Biochemist: The target is a bacterial response regulatory domain-containing protein, with this sequence: MTPDITPLPAPAGHRILIVESEVAAADELARLMGEMGHTVQVAADARSALFGLQDFEPHLVLLGTYLADMPGYELSSILRGAAQYSSHFRHVGLLYVADRHKVLKHRFVGAPEVPIAHYIFKPLNGAEVREKVTRALRENAP

The starting minibinder is: DRRRHLRRIRRFLPMLIRLIRFFARRGGPSSQRKVKSLARIAIDALKELKADHPGNADFVEKMLKVVEKIEAQQ

Predicted complex (target, then binder):
Amino acid sequence: MTPDITPLPAPAGHRILIVESEVAAADELARLMGEMGHTVQVAADARSALFGLQDFEPHLVLLGTYLADMPGYELSSILRGAAQYSSHFRHVGLLYVADRHKVLKHRFVGAPEVPIAHYIFKPLNGAEVREKVTRALRENAP
Amino acid sequence: DRRRHLRRIRRFLPMLIRLIRFFARRGGPSSQRKVKSLARIAIDALKELKADHPGNADFVEKMLKVVEKIEAQQ
């Protein structure tokens, strides 16, 4: 018999901010991060994400493509600008949550500076999410 | 609780205004879009603070003028 209510903590115990307007995707990402032992906060829009950057101080942001108050790419541009401004944000990792079809169509034109390894594709795959999150946390460790 | 939320807004606003100033100084269409987006967020947060804290009216009005001035200069 396996307990179903207490995830095992991950060795790192990192803080993950999920910025995603699609409720089903946000819930699944939160579940996966919790199973890995991470502390999770969910923001459904850019305003809530900015609150989280201040108060939650995430090690990693999982950023959806579409948010109610601005496009996800605009928020990512704001985050990268903040890294230039303040060391507080300099080491915050970033992974994009996007539809596979849209990314594959635009990887040569739309966002050429963002490697495929920095994308988590919908529909979500648990093994992919775990691998990419683990890698991102390692790459952004101080 | 509502009091905790308003405290978060007060701590949040200085960071947000600094980001707005940063992008406003850089200039250009991309930075102007960021200024407008961040300014809207700041204005909405200030209106929440004003609605629930009449004693902070002077602080809120001062901050609104700062944000609006930056936005108008874009």
């Amino acid at each position: 018999m396996t307990p179903d209510i207490t995830p095992l903590p991950a060795p790192a115990g990192h803080r993950i901010l999920i910025v995603e307007s699609e409720v089903a995707a946000a819930d699944e990402l939160a579940r996966l991060m919790g199973e890995m032992g991470h502390t999770v906060q969910v923001a459904a829009d850019a305003r809530s994400a900015l609150f989280g950057l201040q108060d939650f101080e995430p090690h990693l942001v999982l950023l959806g493509t579409y948010l109610a108050d601005m496009p996800g790419y605009e928020l990512s541009s704001i985050l990268r600008g903040a890294a230039q401004y303040s060391s507080h944000f300099r080491h915050v990792g970033l992974l994009y949550v996007a539809d596979r079809h849209k990314v594959l169509k635009h990887r040569f034109v739309g966002a050429p500076e963002v490697p495929i390894a920095h994308y988590i594709f919908k529909p979500l795959n648990g093994a992919e999410v775990r691998e990419k999150v683990t890698r991102a946390l390692r790459e952004n460790a101080p | 609780d509502r009091r905790r939320h308003l405290r978060r807004i007060r701590r949040f606003l200085p960071m947000l205004i600094r980001l707005i100033r940063f992008f406003a100084r850089r200039g250009g269409p991309s930075s102007q879009r960021k200024v407008k987006s961040l300014a809207r967020i700041a204005i909405d947060a200030l209106k929440e603070l004003k609605a629930d804290h009449p004693g902070n009216a002077d602080f809120v009005e001062k901050m609104l003028k700062v944000v609006e001035k930056i936005e108008a200069q874009q």

Structural biologist: All the structures and binding effects we discuss are computed predictions, not measurements.

Biochemist: What does E71L do to the binder?

Structural biologist: It ranks about the same as the starting design, which remains the baseline. Position 71 is on the binder's third helix, where neither glutamate nor leucine keeps in contact with the target. That probably explains why removing the charge matters so little.

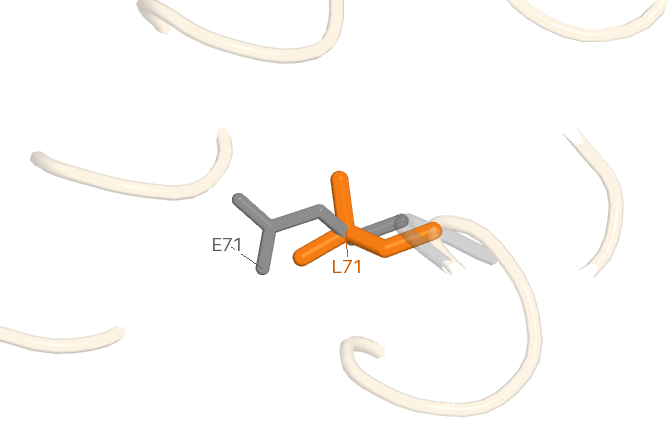
E71L, with no target residue near enough to draw; in close-ups the old side chain is gray, the new one orange and target residues blue. Throughout, dashed lines are the polar contacts of just the one model drawn; some don't hold up in repeat predictions, and the text doesn't count them.

Biochemist: What about F23L, on the first helix?

Structural biologist: It is predicted to bind far worse. The binder's F23 rests against the target's I78 and G81, whereas the leucine candidate cannot be placed reliably. Glycine has no side chain, so it leaves a shallow spot that a broad ring may cover better than a branched leucine.

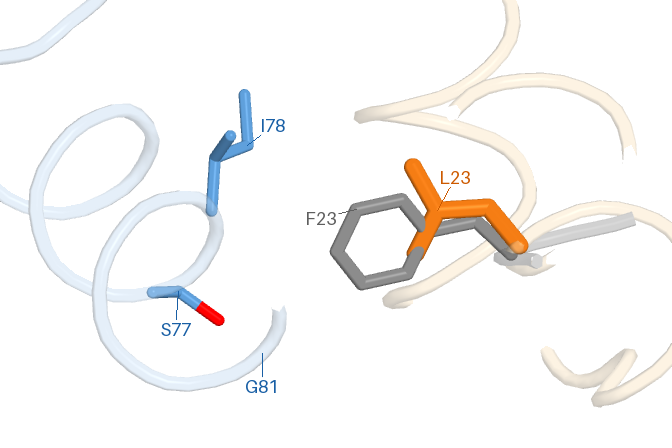
F23L laid onto the baseline's pose, beside target S77, I78 and G81.

Biochemist: How does F12I/M15N/K34V fare?

Structural biologist: That candidate ranks lower, and its position on the target is uncertain. In the baseline's first helix, F12 lies against target L50 and F51, and M15 against Q54 and F89. On the second, K34 hydrogen-bonds to target S77 and touches I78. All the replacements are smaller and might leave gaps, but their effects cannot be separated.

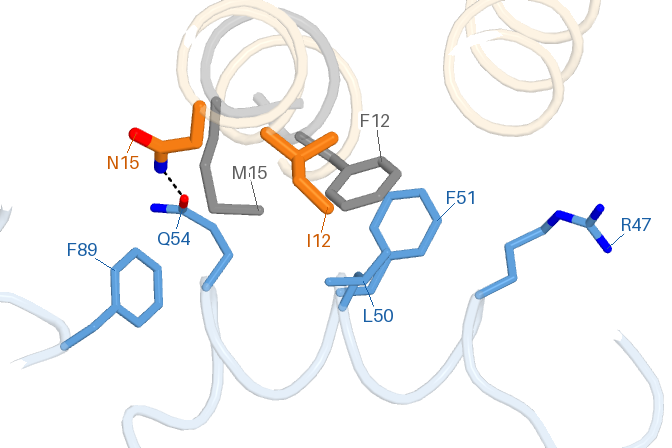
F12I and M15N, with target R47, L50, F51, Q54 and F89.

Biochemist: And F23H, which keeps a ring at that position?

Structural biologist: It ranks far lower, with no dependable binding arrangement. Histidine is smaller and more polar than phenylalanine, and the target's I78 and G81 offer it no side chain to hydrogen-bond with. Taken with leucine, this suggests that the spot favors a ring that is both large and nonpolar.

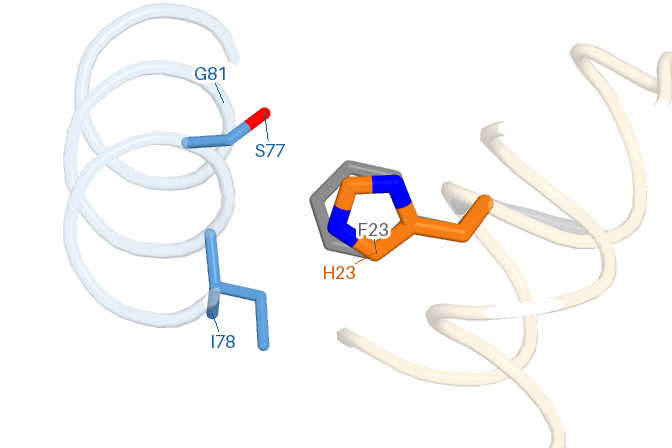
F23H superimposed on the baseline's pose, near target S77, I78 and G81.

Biochemist: What happens with A45E, on the second helix?

Structural biologist: Predicted binding is far better, and this becomes the baseline. Alanine only grazes the target's R47, while the longer, negatively charged glutamate forms a salt bridge with it, the likely source of the gain. Contacts shift elsewhere too: the binder's R7 takes over from R8 in pairing with target D55, and its R11 settles against Q54.

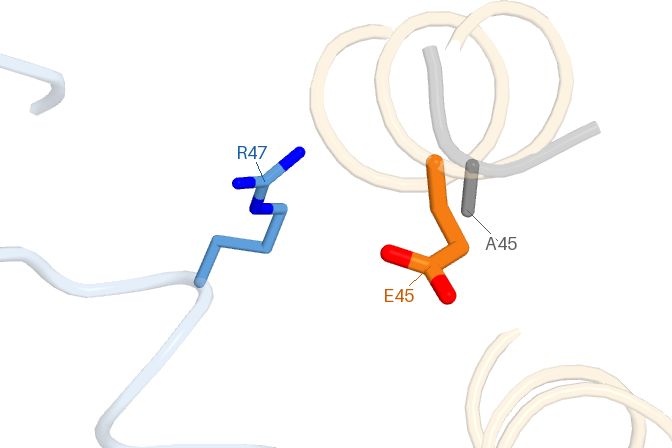
A45E alongside the target's R47.

Biochemist: With E45 in place, what does L19A do?

Structural biologist: This candidate is predicted to bind far worse, and no clear pose emerges. L19, on the binder's first helix, nestles against the target's A82 and F89. Alanine's methyl group has much less reach, so it probably leaves a hollow in that hydrophobic patch.

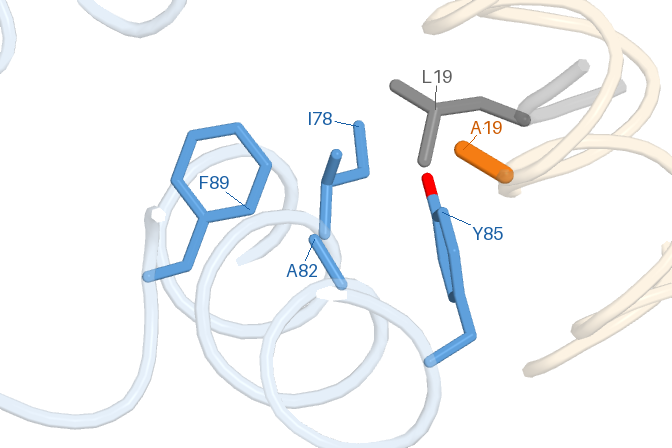
L19A among target I78, A82, Y85 and F89.

Biochemist: How about F23E/K34A/E45Q?

Structural biologist: It falls far below the baseline. The binder's E23 still touches target I78 but loses G81, and it brings a charge to a nonpolar surface. A34 also keeps I78 but gives up the hydrogen bond to S77. The neutral Q45 lies against target F51, and this position's salt bridge to R47 is gone. Binder R26 gains a hydrogen bond to S77, but several plausible causes of the drop remain entangled.

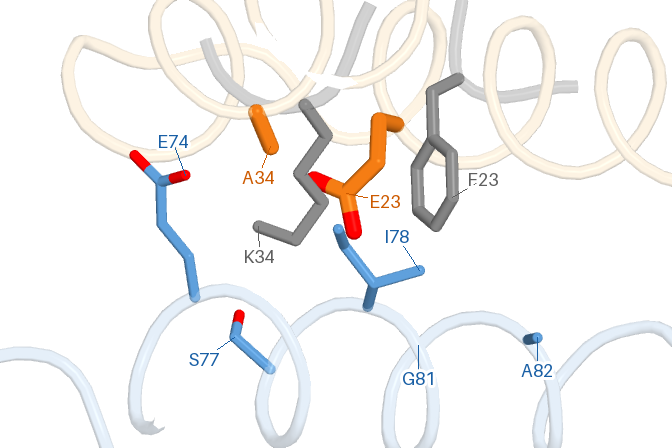
K34A and F23E, with target E74, S77, I78, G81 and A82.

Biochemist: What comes of F12L/F22L/E48L?

Structural biologist: The prediction is for far worse binding, without a trustworthy pose. In the baseline, F12 contacts the target's R47, L50 and F51, while F22, farther along the first helix, leans on Y85. E48, on the second helix, forms a salt bridge with R47. Leucine keeps neither the aromatic faces nor the charge, and any of those losses could contribute.

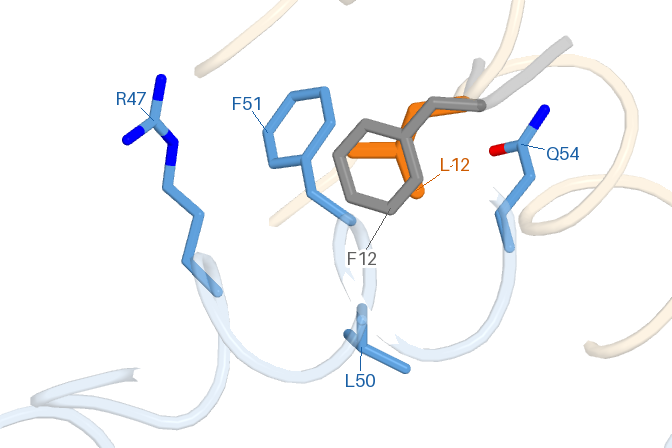
F12L next to target R47, L50, F51 and Q54.

Biochemist: And R4D/R11Q/F12L, all on the first helix?

Structural biologist: That ranks far lower. The binder's R4 lies against target F51, a contact that D4 does not sustain. Where R11 rests on target Q54, Q11 only brushes Q54 and D55. L12 keeps L50 and F51 but no longer reaches R47. Removing positive charge and adding an acid near the target's D55 may be unfavorable, though the smaller residue at 12 could matter as well.

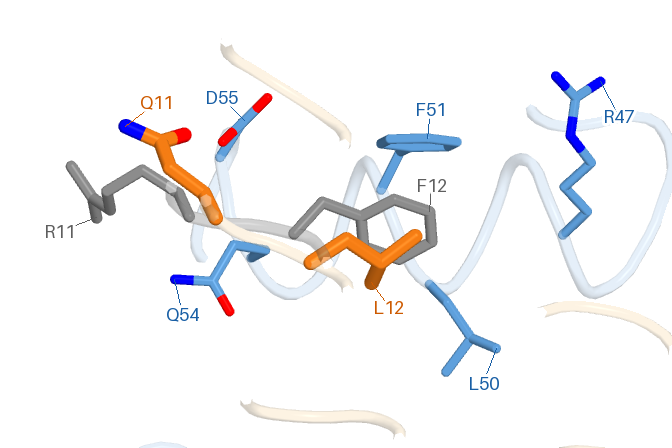
F12L and R11Q, with target R47, L50, F51, Q54 and D55.

Biochemist: Where does R8K/M15Y/F22V land?

Structural biologist: Far lower than the baseline, with its placement unresolved. The original first-helix residues all touch the target: R8 at F51, M15 at L50, Q54 and F89, and F22 at Y85. A rigid tyrosine might not fit where flexible methionine does, and valine may be too short to cover Y85. Lysine keeps the charge at 8, but cannot be judged separately.

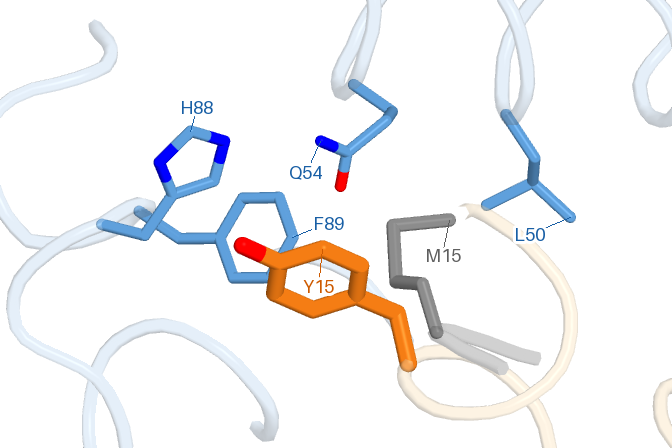
M15Y near target L50, Q54, H88 and F89.

Biochemist: What is the outcome for F12Y/L19R/R26K?

Structural biologist: It is expected to bind far worse, and where it would sit is unclear. Tyrosine adds a hydroxyl to the ring that meets target L50 and F51. Arginine puts a charge where L19 meets A82 and F89, and lysine may not reproduce the hydrogen bond from binder R26 to target Q84. Burying a charge at 19 looks costly, but that is only an inference.

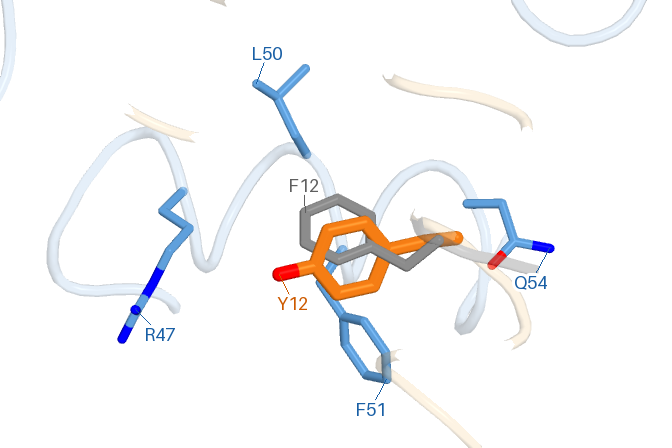
F12Y overlaid on the baseline's pose, with target R47, L50, F51 and Q54.

Biochemist: How does L19F/F22I/K34R compare?

Structural biologist: It ranks far lower and yields no convincing pose. Phenylalanine might crowd the space that L19 fills beside target A82 and F89, while isoleucine removes the ring facing Y85. Arginine keeps K34's charge but changes the shape of the group that bonds to target S77. Staying within a chemical class evidently does not guarantee a fit, though no single substitution can be blamed.

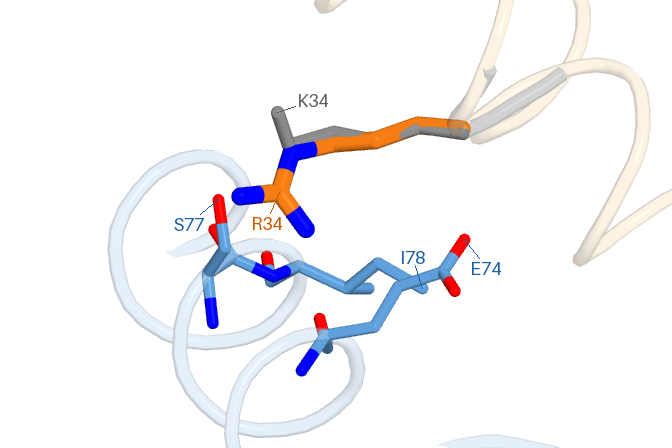
K34R placed on the baseline's pose, beside target E74, S77 and I78.

Biochemist: What about R11K alone?

Structural biologist: The ranking is essentially unchanged, so the baseline keeps R11. Lysine rests against the target's Q54 as arginine does. Both are long and positively charged, which seems sufficient here.

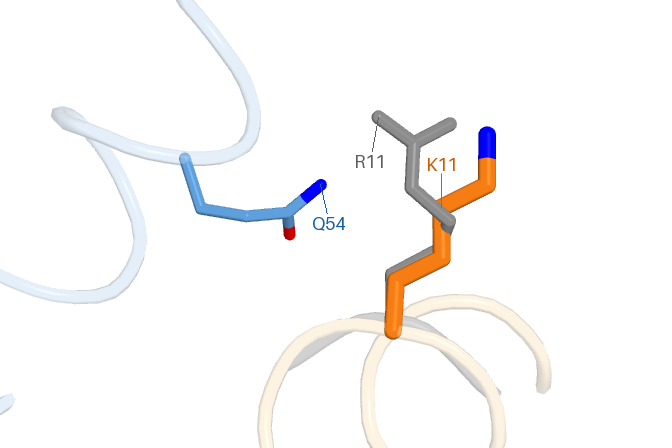
R11K beside the target's Q54.

Biochemist: What does L38Y do, on the second helix?

Structural biologist: It is predicted to bind far worse, and the binder adopts a different pose. L38 touches the target's I78, whereas Y38 ends up against R47. The larger, hydroxyl-bearing ring probably cannot be accommodated beside I78, so its new contact accompanies a displaced interface.

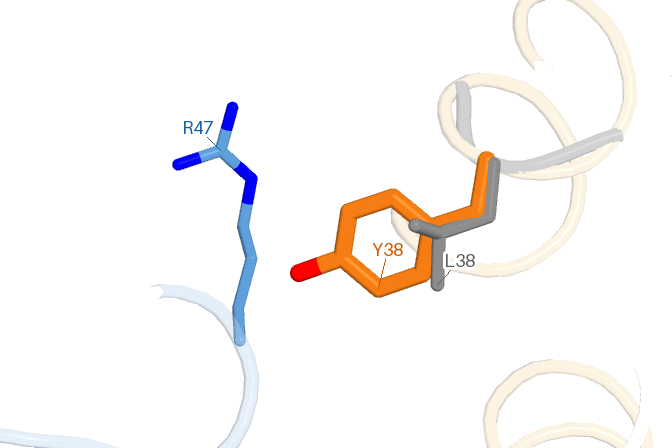
L38Y and target R47, with the old binder laid onto the new pose.

Biochemist: And R26M, on the first helix?

Structural biologist: This one ranks far lower. The binder's R26 hydrogen-bonds to target Q84, whereas methionine has no donor in its side chain and makes no lasting contact. Binder R18 gains a hydrogen bond to Y85 and F22 meets G81, but R7 loses D55 and R11 loses Q54. R26 may therefore help position the whole helix.

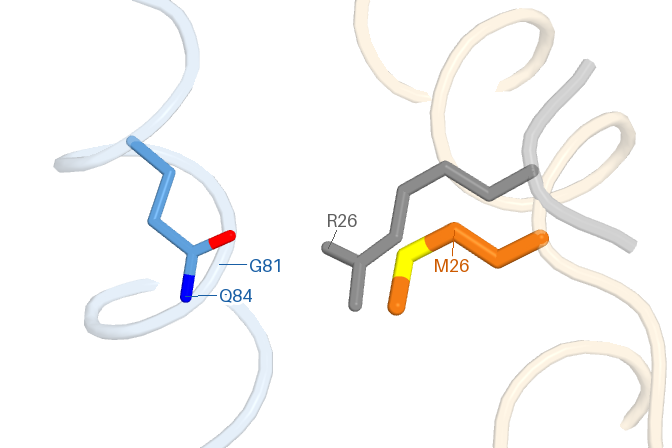
R26M with target G81 and Q84.

Biochemist: What happens with R18N/K34H/E48D?

Structural biologist: It ranks higher and becomes the baseline. The binder's R18 only skims target Y85, so little is given up when N18 makes no stable contact. H34 retains lysine's hydrogen bond to S77 and contact with I78, and adds a hydrogen bond to target E74. The shorter D48 keeps the salt bridge to R47 and also sits against its side chain.

Elsewhere, binder F12, S37 and I41 gain contacts with Q54, E74 and M70 respectively, while R11 stops lying against Q54. A closer fit along the second helix could explain the improvement, but the credit belongs to the combination.

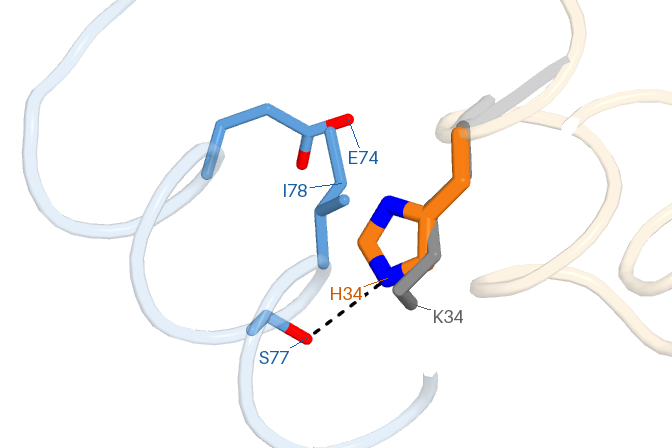
K34H with target E74, S77 and I78.

Biochemist: Which design is best overall?

Structural biologist: That one, which carries R18N/K34H/A45E/E48D. It is predicted to bind far better than the starting design, with a confidently modelled interface. Its sequence is: DRRRHLRRIRRFLPMLINLIRFFARRGGPSSQRHVKSLARIAIDELKDLKADHPGNADFVEKMLKVVEKIEAQQ

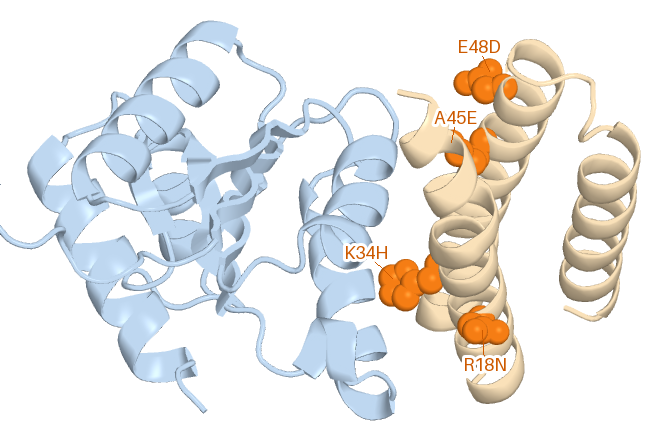
The whole final complex, with the target pale blue, the binder pale orange and the side chains that differ from the start as orange spheres.

Biochemist: So what does this target want from a binder?

Structural biologist: The predictions favor a hydrophobic core with matched polar groups around it. On the binder's first helix, F23 covers target I78 and G81, and L19 meets A82 and F89. On the second, L38 touches I78. Single substitutions support a large nonpolar ring at 23 and leucine-sized side chains at 19 and 38. F12 against target L50 and F51, M15 against L50 and F89, and F22 against Y85 also look worth keeping, although they change only in combinations.

Around that core, the predictions favor acids facing the target's R47, most clearly glutamate at 45, with aspartate or glutamate at 48. They also favor a long hydrogen-bond donor at 26 for Q84. In the best design, binder H34 bonds to target E74 and S77, while R7, R11 and R33 form salt bridges with D55, E57 and E74 respectively.

The changes to avoid are shrinking the core side chains or making them polar, putting a bulky ring at 38, and removing the polar partners of the target's R47 and Q84.